Researcher: What surface does this nanobody cover on its target, an OB-fold domain-containing protein from Halopseudomonas xinjiangensis?

Modeller: It lies across several beta strands and their neighboring loops, a largely hydrophobic patch with arginines nearby. All structures and binding effects here are computed, and none has been checked by experiment.

Researcher: These are the sequences, each numbered consecutively, without an antibody numbering scheme.

Target: MPIRPDAEYQEHLKQGQFKLQRSRASGGYLFYPRVLEPATGNTDLEWTDASGLGTIYSVTIIRPKPPAEPYNVALVELDEGPRMMTRIDGIPVDQIRIGTRVKVLITSNEDQHFVVFEPIDNKVQKTP

Starting nanobody: QVQLQESGGGLEQPGGSLRLSCATSGVLDFIFEMGWYRQAPGKQRELVATFILFFRKIYADFVEGRFTISRDNAKNTVYLQMNGLRPEDTAVYYCHAADMYGRDGREAAYWGQGTQVTVSS

Predicted complex (target, then binder):
């Protein structure tokens, strides 16, 4: 059977596991699932548990023609190094800020699993 | 650095069906939107259906449930199944991809060459 890194990632997510590939040659982490490390050509990659923690690096708000609702597209810089293109949940689109600390949430749509990111503190603090 | 190739257009009768395919290649790491637009003669290009991140689908109102967007990740191919075709669906259909370079897809968009769909009146 051919090796399918994207299918392996999907299967890990279905099991509730957020994993990244790590190069045994460089020690670096990778995302998008790959058969080789682009910088070195190294194929010795292993799936490694990832923290799920990151920081919003950039965000774009896309405003399609009504009745479609605005949505965000963000890059999250994972603590392990890679930047992931993703969606930020739990923050209104006009309040999403670069530099916000976020955590991974594994979710699904139509039986496809993926990750989104939400603020580490996703509750509004009440002040008396 | 993204390449898009459409196929599957043609001539159909009202009520007929066509399936459009868009083969994709290149570096897709930052593509957040991929789908279909169309342009009829004398009209502006308009959204038909698109995937946005994480398998979420957006359809234009005029689709009215007649078209379905789908994808085959193993083949890097996005499909548009078009049922219940009408003469007003006559247009060139373009595959479109948008990336994350700080735009809403206008300046960092990739387009195929288009495939003609003609529905007889």
């Amino acid at each position: 059977m051919p090796i399918r890194p994207d299918a392996e990632y999907q299967e890990h997510l279905k099991q509730g596991q957020f994993k990244l590939q790590r190069s045994r040659a460089s020690g670096g982490y990778l995302f998008y699932p790959r058969v080789l490390e682009p910088a070195t050509g190294n194929t010795d990659l292993e799936w490694t548990d990832a923290s799920g923690l990151g920081t919003i690096y950039s965000v774009t708000i896309i405003r399609p023609k009504p009745p479609a609702e605005p949505y965000n597209v963000a890059l999250v810089e994972l603590d392990e190094g890679p930047r992931m293109m993703t969606r930020i949940d739990g923050i209104p689109v006009d309040q999403i800020r670069i530099g916000t600390r976020v955590k991974v949430l594994i979710t699904s749509n139509e039986d496809q699993h993926f990750v989104v990111f939400e603020p580490i503190d996703n509750k509004v603090q009440k002040t008396p | 650095q993204v390449q898009l190739q459409e196929s599957g257009g043609g001539l159909e009768q009202p009520g007929g069906s066509l399936r459009l395919s868009c083969a994709t290649s290149g570096v897709l790491d930052f593509i957040f939107e991929m789908g279909w637009y169309r342009q009829a003669p004398g009209k502006q290009r308009e959204l038909v259906a698109t995937f946005i991140l994480f398998f979420r689908k957006i359809y234009a109102d005029f689709v009215e449930g007649r078209f379905t967007i789908s994808r085959d990740n193993a083949k890097n191919t996005v499909y548009l199944q078009m049922n219940g075709l009408r003469p007003e669906d006559t247009a060139v259909y373009y595959c479109h991809a948008a990336d994350m370079y700080g735009r809403d897809g206008r300046e960092a968009a990739y387009w195929g060459q288009g495939t003609q769909v003609t529905v007889s009146s």

Round one makes the nanobody replacements I31M/F54G/R103P/D104S. What happens?

Modeller: The variant underperforms the starting design in silico and has no reliable docked position. In the original, CDR2's Phe54 rests against the target's Thr86, Arg87, Phe114 and Val116, while the other three residues contribute little contact. Glycine removes that whole ring, a plausible cause, though four changes are mixed together.

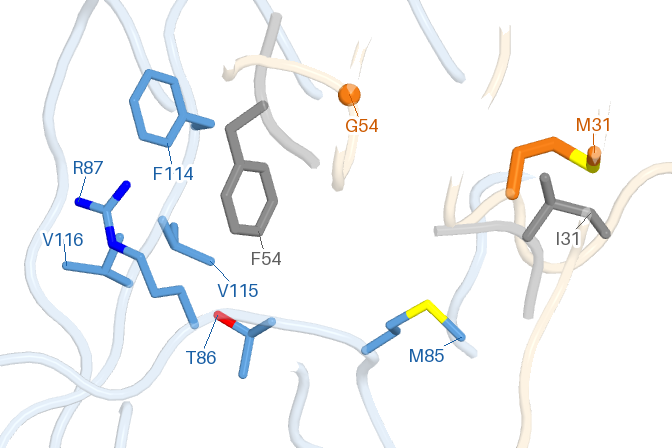
F54G and I31M near target Met85, Arg87, Phe114 and Val116, with old side chains gray, new ones orange and target residues blue. Only one of the repeated predictions is pictured each time, with dashes for its possible hydrogen bonds; the text follows the consensus of the predictions, so the two can differ.

Researcher: What about F54P/F55N/G102Y/R103E?

Modeller: Predicted affinity falls, and the binding mode becomes uncertain. CDR2 gives up two rings, Phe54 and Phe55, both of which lie against the target's Phe114. The two CDR3 residues being replaced have no stable contacts to lose, but this round cannot apportion blame.

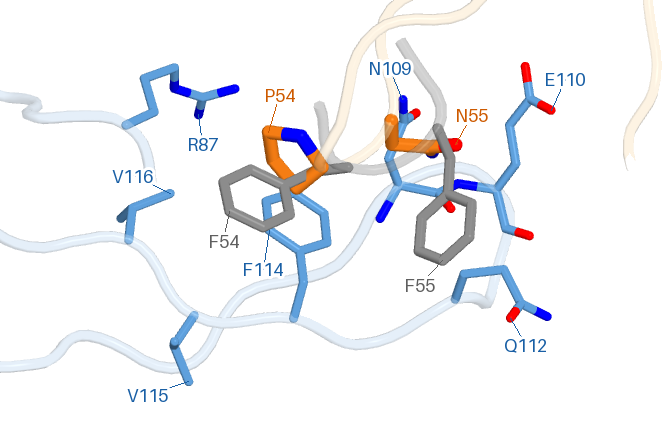
F54P and F55N laid onto the earlier pose, near target Arg87, Gln112 and Phe114.

Researcher: And I31V/F54Y/I58G/G102P?

Modeller: It ranks lower, with no dependable placement. Tyrosine keeps the ring at nanobody position 54 but adds a hydroxyl that may not suit the site. Ile31 and Ile58 only graze the target, yet the new glycine and proline could also reshape their loops.

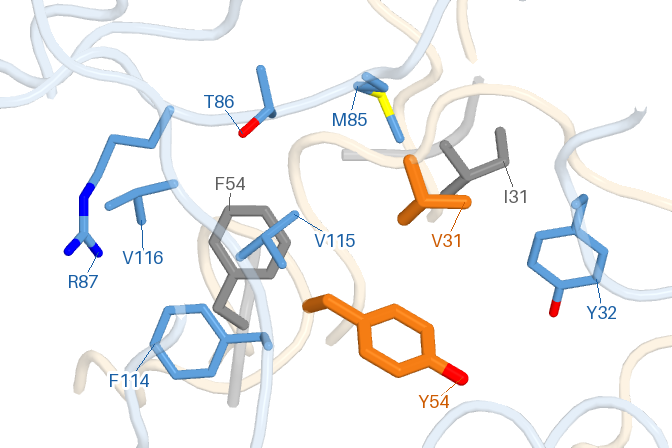
F54Y and I31V laid onto the earlier pose, near target Met85, Arg87 and Phe114.

Researcher: What does D29L do alone?

Modeller: It lowers predicted affinity. Asp29 in CDR1 sits against the target's Tyr32 and forms a salt bridge with its Arg34. Leucine cannot pair with that positive charge, which probably explains why the complex is no longer modeled with confidence.

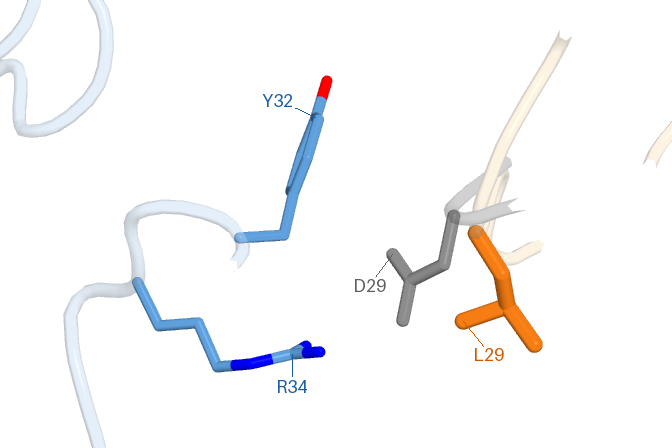
D29L laid onto the earlier pose, beside target Tyr32 and Arg34.

Researcher: How does D29R/F32V/D104E fare?

Modeller: This one underperforms in silico too, leaving the docking unresolved. Arginine would put a positive charge near the target's Arg34. Valine would shrink the nanobody's Phe32, which covers the hydrophobic target residues Ile62, Val73 and Met85. Either could hurt.

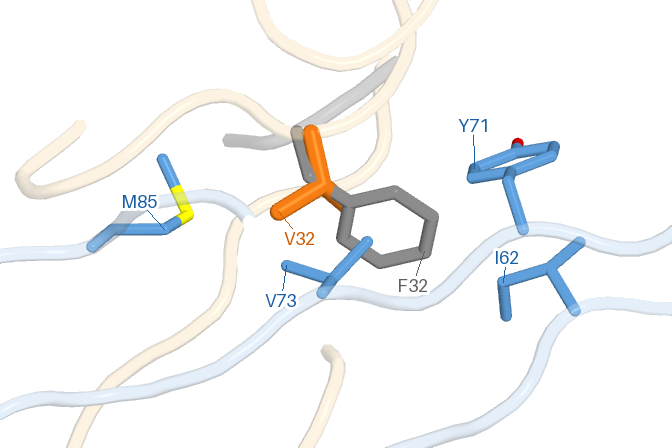
F32V laid onto the earlier pose, near target Ile62, Tyr71, Val73 and Met85.

Researcher: Round six is L53Y/F55L/D104Y.

Modeller: It ranks below the starting design, without a trustworthy pose. The nanobody's Leu53 nestles against the target's Val73, Met85 and Thr86, where tyrosine may be too bulky. The ring at position 55 also goes, so the cause stays open.

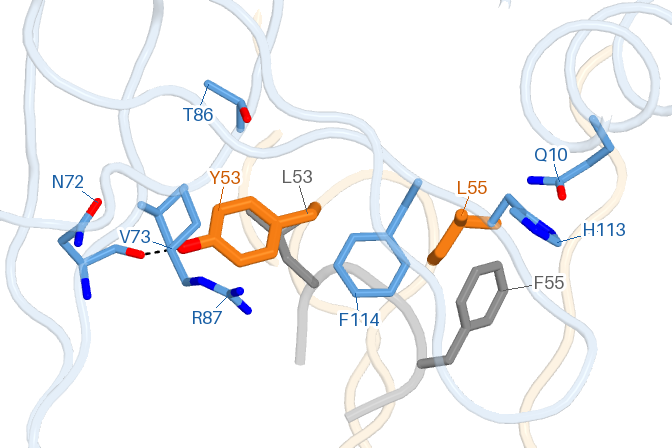
L53Y and F55L near target Val73, Thr86, Arg87 and Phe114.

Researcher: What follows from F54L/D99T/R103E/D104T?

Modeller: Predicted affinity drops, and no clear binding mode emerges. Of the four original residues, only Phe54 touches the target consistently. Leucine is hydrophobic but may not reproduce the flat ring's fit against the target's Phe114 and Val116. The CDR3 changes could matter indirectly.

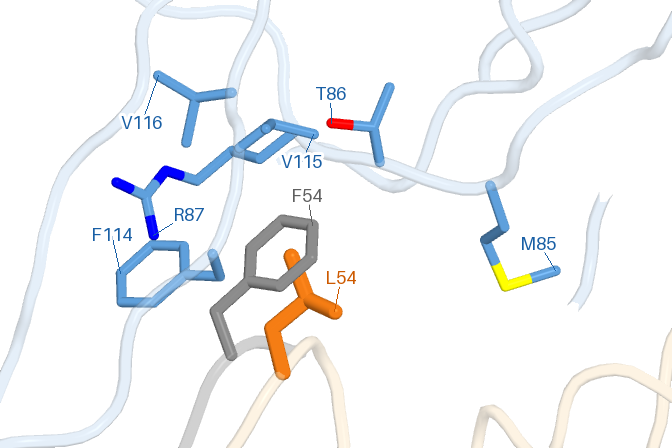
F54L near target Thr86, Arg87, Phe114 and Val116.

Researcher: And I31E/F32Q, both in CDR1?

Modeller: The pair ranks lower and cannot be placed reliably. Two nonpolar side chains become polar beside the target's Met85. Glutamine seems a poor substitute for Phe32 on that greasy patch, although its effect isn't separated from the glutamate's. The starting sequence remains the working design.

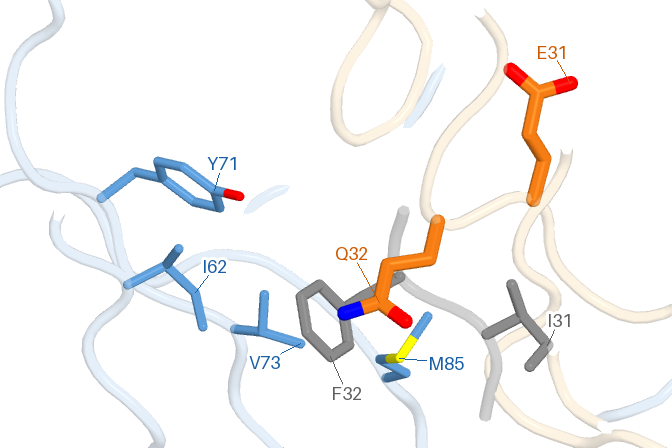
F32Q and I31E near target Ile62, Val73 and Met85.

Researcher: What about F55N by itself?

Modeller: It outperforms the start in silico and becomes the working design. Phe55 lies against the target's Gln112 and Phe114, whereas asparagine merely brushes Gln112, so contact alone doesn't explain the gain. The neighboring Phe54 now makes a backbone hydrogen bond to the target's Asn109, suggesting that the loop settles differently.

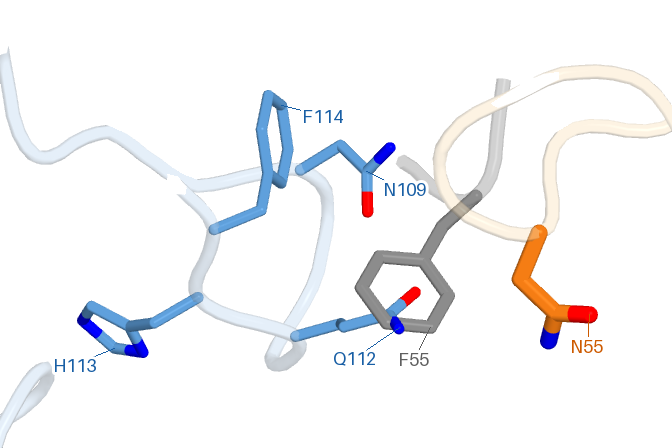
F55N near target Asn109, Gln112 and Phe114.

Researcher: Round ten adds F54P to that design.

Modeller: Predicted affinity falls, and the pose becomes unreliable. Proline removes the ring that meets the target's Thr86, Arg87, Phe114 and Val116. It also restricts the backbone and lacks an amide hydrogen, which may disturb the bond to Asn109. This isolates position 54 as sensitive and offers an explanation for round two.

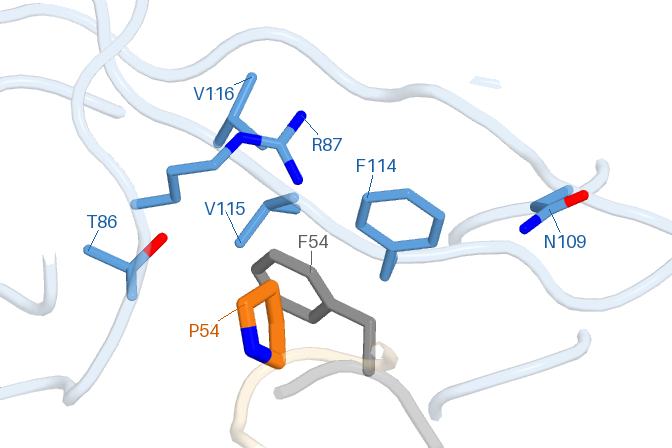
F54P near target Arg87, Asn109, Phe114 and Val116.

Researcher: How about F54H/R56K/I58T/Y59D, all in CDR2?

Modeller: That ranks far lower, with no convincing complex. Histidine is a smaller, more polar ring than Phe54. Lysine keeps the positive charge that Arg56 holds close to the target's Arg87, and Ile58 and Tyr59 have no lasting contacts here. Losing Phe54 is again the likeliest suspect.

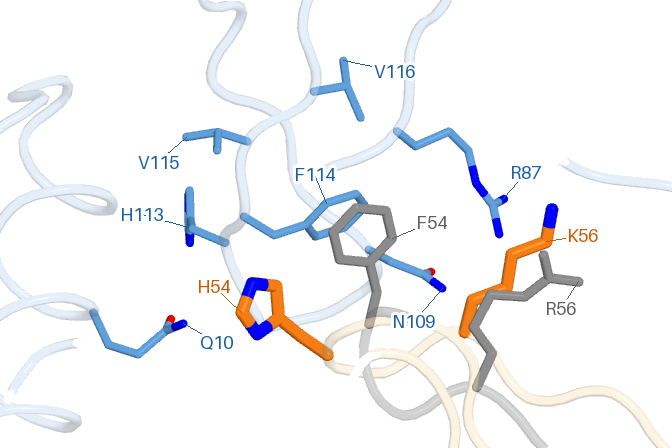
F54H and R56K near target Arg87, Asn109 and Phe114.

Researcher: And F32Y/L53F/I58K/M100I?

Modeller: It underperforms by a wide margin in silico, and its placement is uncertain. The nanobody's Phe32, Leu53 and Met100 all converge on the target's Val73 and Met85. Enlarging two and branching the third may overcrowd that shared surface, but no single replacement can be blamed.

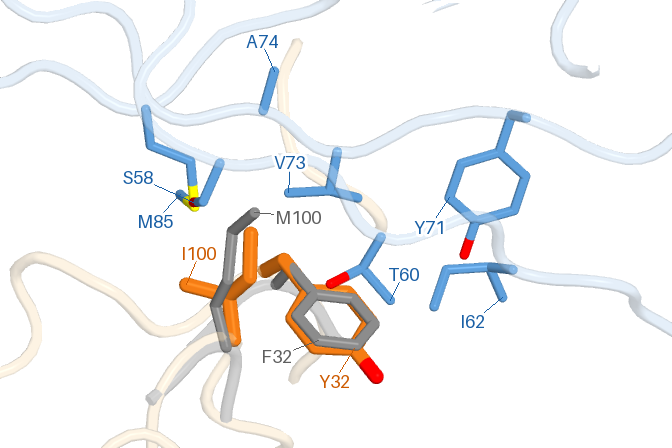
M100I and F32Y near target Thr60, Ile62, Val73 and Met85.

Researcher: What does G102Y/R103E do in CDR3?

Modeller: Predicted affinity rises, and both are carried forward. Neither old residue holds onto the target. Now Tyr102 lies against the target's Arg83 and makes a backbone hydrogen bond to it, while Glu103 makes backbone hydrogen bonds to the target's Tyr57 and Arg83. Swapping a positive charge for a negative one may also help near that arginine.

The nanobody's Glu107 gains a hydrogen bond to the target's Thr60, while CDR1 loses the Asp29 salt bridge and Phe30's contact with target Leu75. Round two contains this same pair and F55N, which points further to its F54P.

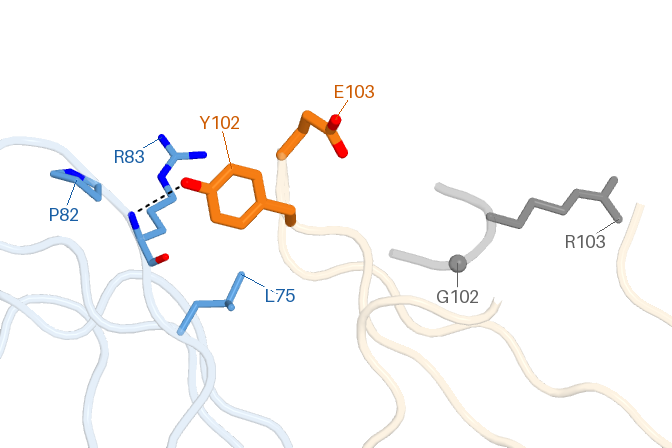
G102Y and R103E near target Leu75, Pro82 and Arg83, with the old binder laid onto the new pose.

Researcher: Round fourteen is F30S/A98G/R106E.

Modeller: It ranks higher and takes over as the working design. Serine gives up most of Phe30's contact with the target's Met85, and positions 98 and 106 stay free of the target. The nanobody's Met100 gains contact with target Val59 and Thr60, so CDR3 may seat better, but the contacts don't reveal which replacement helps.

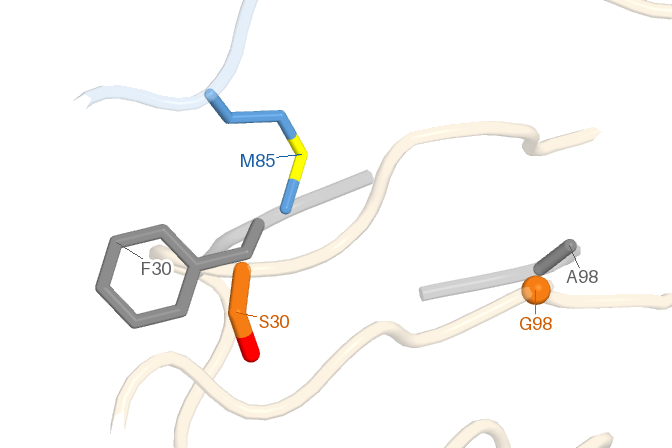
F30S and A98G, with target Met85.

Researcher: What about Y101D?

Modeller: The ranking is about level, so it isn't kept. Tyrosine and aspartate both only skim the target's Leu75, which suggests a tolerant position. Elsewhere, the nanobody's Phe32 gains contact with target Met85, while Met100 loses target Val59 and Thr60.

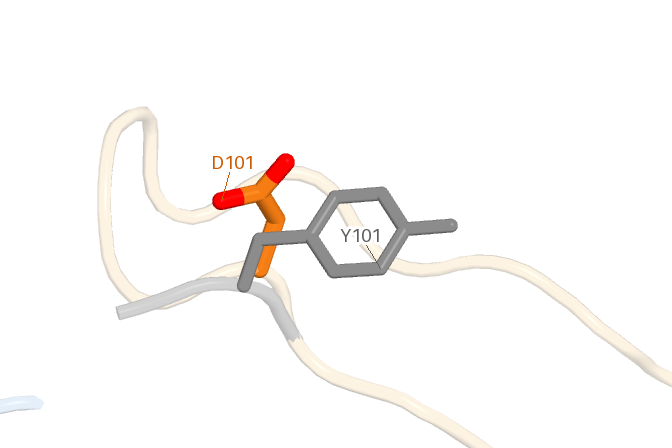
Y101D, with no target residue close enough to be drawn.

Researcher: And L28I/M100I/Y101D/E107V?

Modeller: This set outperforms the working design in silico, and all four are retained. Met100 touches the target's Val59, Thr60, Val73 and Leu75, while isoleucine settles on Leu75 and Met85. Val107 keeps contact with the target's Thr60 without glutamate's hydrogen bond. In CDR2, Phe54 gains target Arg87 and Leu53 loses target Val73.

Position 28 stays off the interface, and Y101D alone is neutral. Compact hydrophobic side chains at 100 and 107 are therefore a plausible explanation, though neither is isolated. M100I also appears in round twelve, so its value may depend on its neighbors.

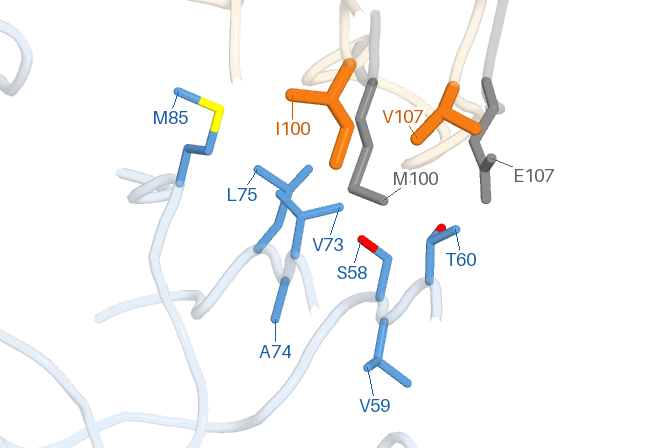
M100I and E107V near target Thr60, Val73, Leu75 and Met85.

Researcher: What happens with D29Q/I31P/Y102V/G105S?

Modeller: Predicted affinity falls sharply. The working design has regained Asp29's salt bridge to the target's Arg34, and glutamine loses it while still touching target Tyr32. Val102 keeps the backbone bond to the target's Arg83 but lacks tyrosine's packing against Leu75, Arg83 and Met85. Pro31 loses a light touch on Met85.

Glu103's bond to target Tyr57 and Val107's contact with target Thr60 also disappear. Ser105's new hydrogen bond to the target's Ser58 apparently cannot make up for all this.

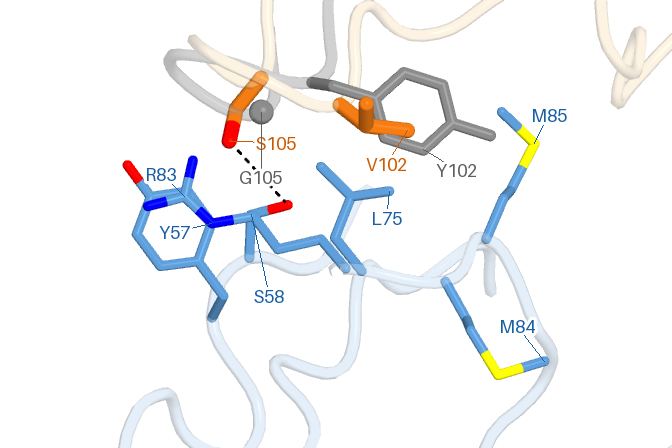
Y102V and G105S near target Ser58, Leu75, Arg83 and Met85.

Researcher: And E33R/D104T?

Modeller: Predicted affinity is essentially unchanged, so the working design stands. Both glutamate and arginine at nanobody position 33 hydrogen-bond to the target's Tyr71, whose hydroxyl can donate or accept. Position 104 only grazes the target's Tyr57 with either side chain.

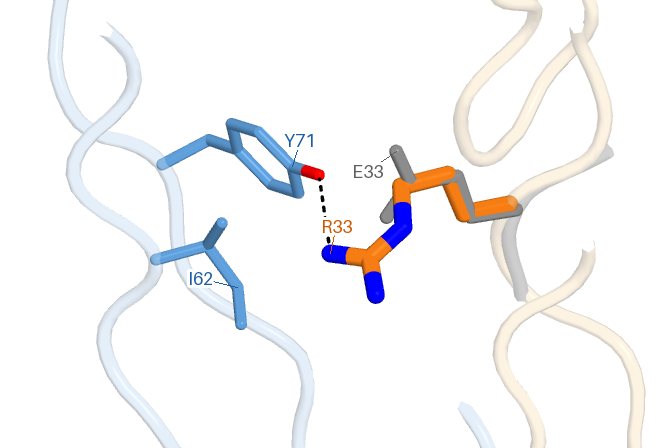
E33R near target Ile62 and Tyr71.

Researcher: Which design is best overall?

Modeller: The one from round sixteen, carrying L28I/F30S/F55N/A98G/M100I/Y101D/G102Y/R103E/R106E/E107V. It ranks far higher than the start, and its predicted interface is confident.

Final nanobody: QVQLQESGGGLEQPGGSLRLSCATSGVIDSIFEMGWYRQAPGKQRELVATFILFNRKIYADFVEGRFTISRDNAKNTVYLQMNGLRPEDTAVYYCHAGDIDYEDGEVAAYWGQGTQVTVSS

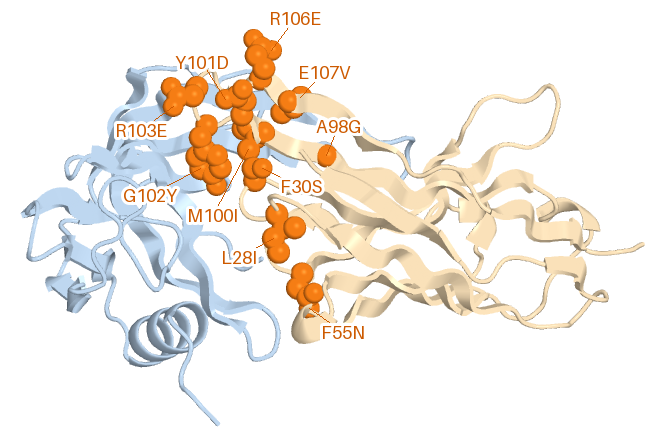
The whole final complex, with the target pale blue, the binder pale orange and the side chains that differ from the start as orange spheres.

Researcher: So what does this target want from a binder?

Modeller: The predictions favor hydrophobic cover around the target's Met85, supplied by the nanobody's Phe32, Leu53, Ile100 and Tyr102, with Val107 against target Thr60. They favor phenylalanine at 54, against the target's Arg87, Phe114 and Val116, and the smaller, polar asparagine beside it at 55.

The favored polar anchors are an acidic residue at 29, facing target Arg34, and backbone hydrogen bonds from Tyr102 and Glu103 to the strands carrying target Arg83 and Tyr57. Position 33 accepts either charge tried while bonding to target Tyr71, and 101 and 104 appear tolerant.

The clearest things to avoid are proline at 54 and leucine in place of the acid at 29, each unfavorable alone. On weaker evidence from combined replacements, the predictions also discourage other substitutes for Phe54, smaller or more polar residues at 32, aromatic bulk at 53 and removal of the ring at 102.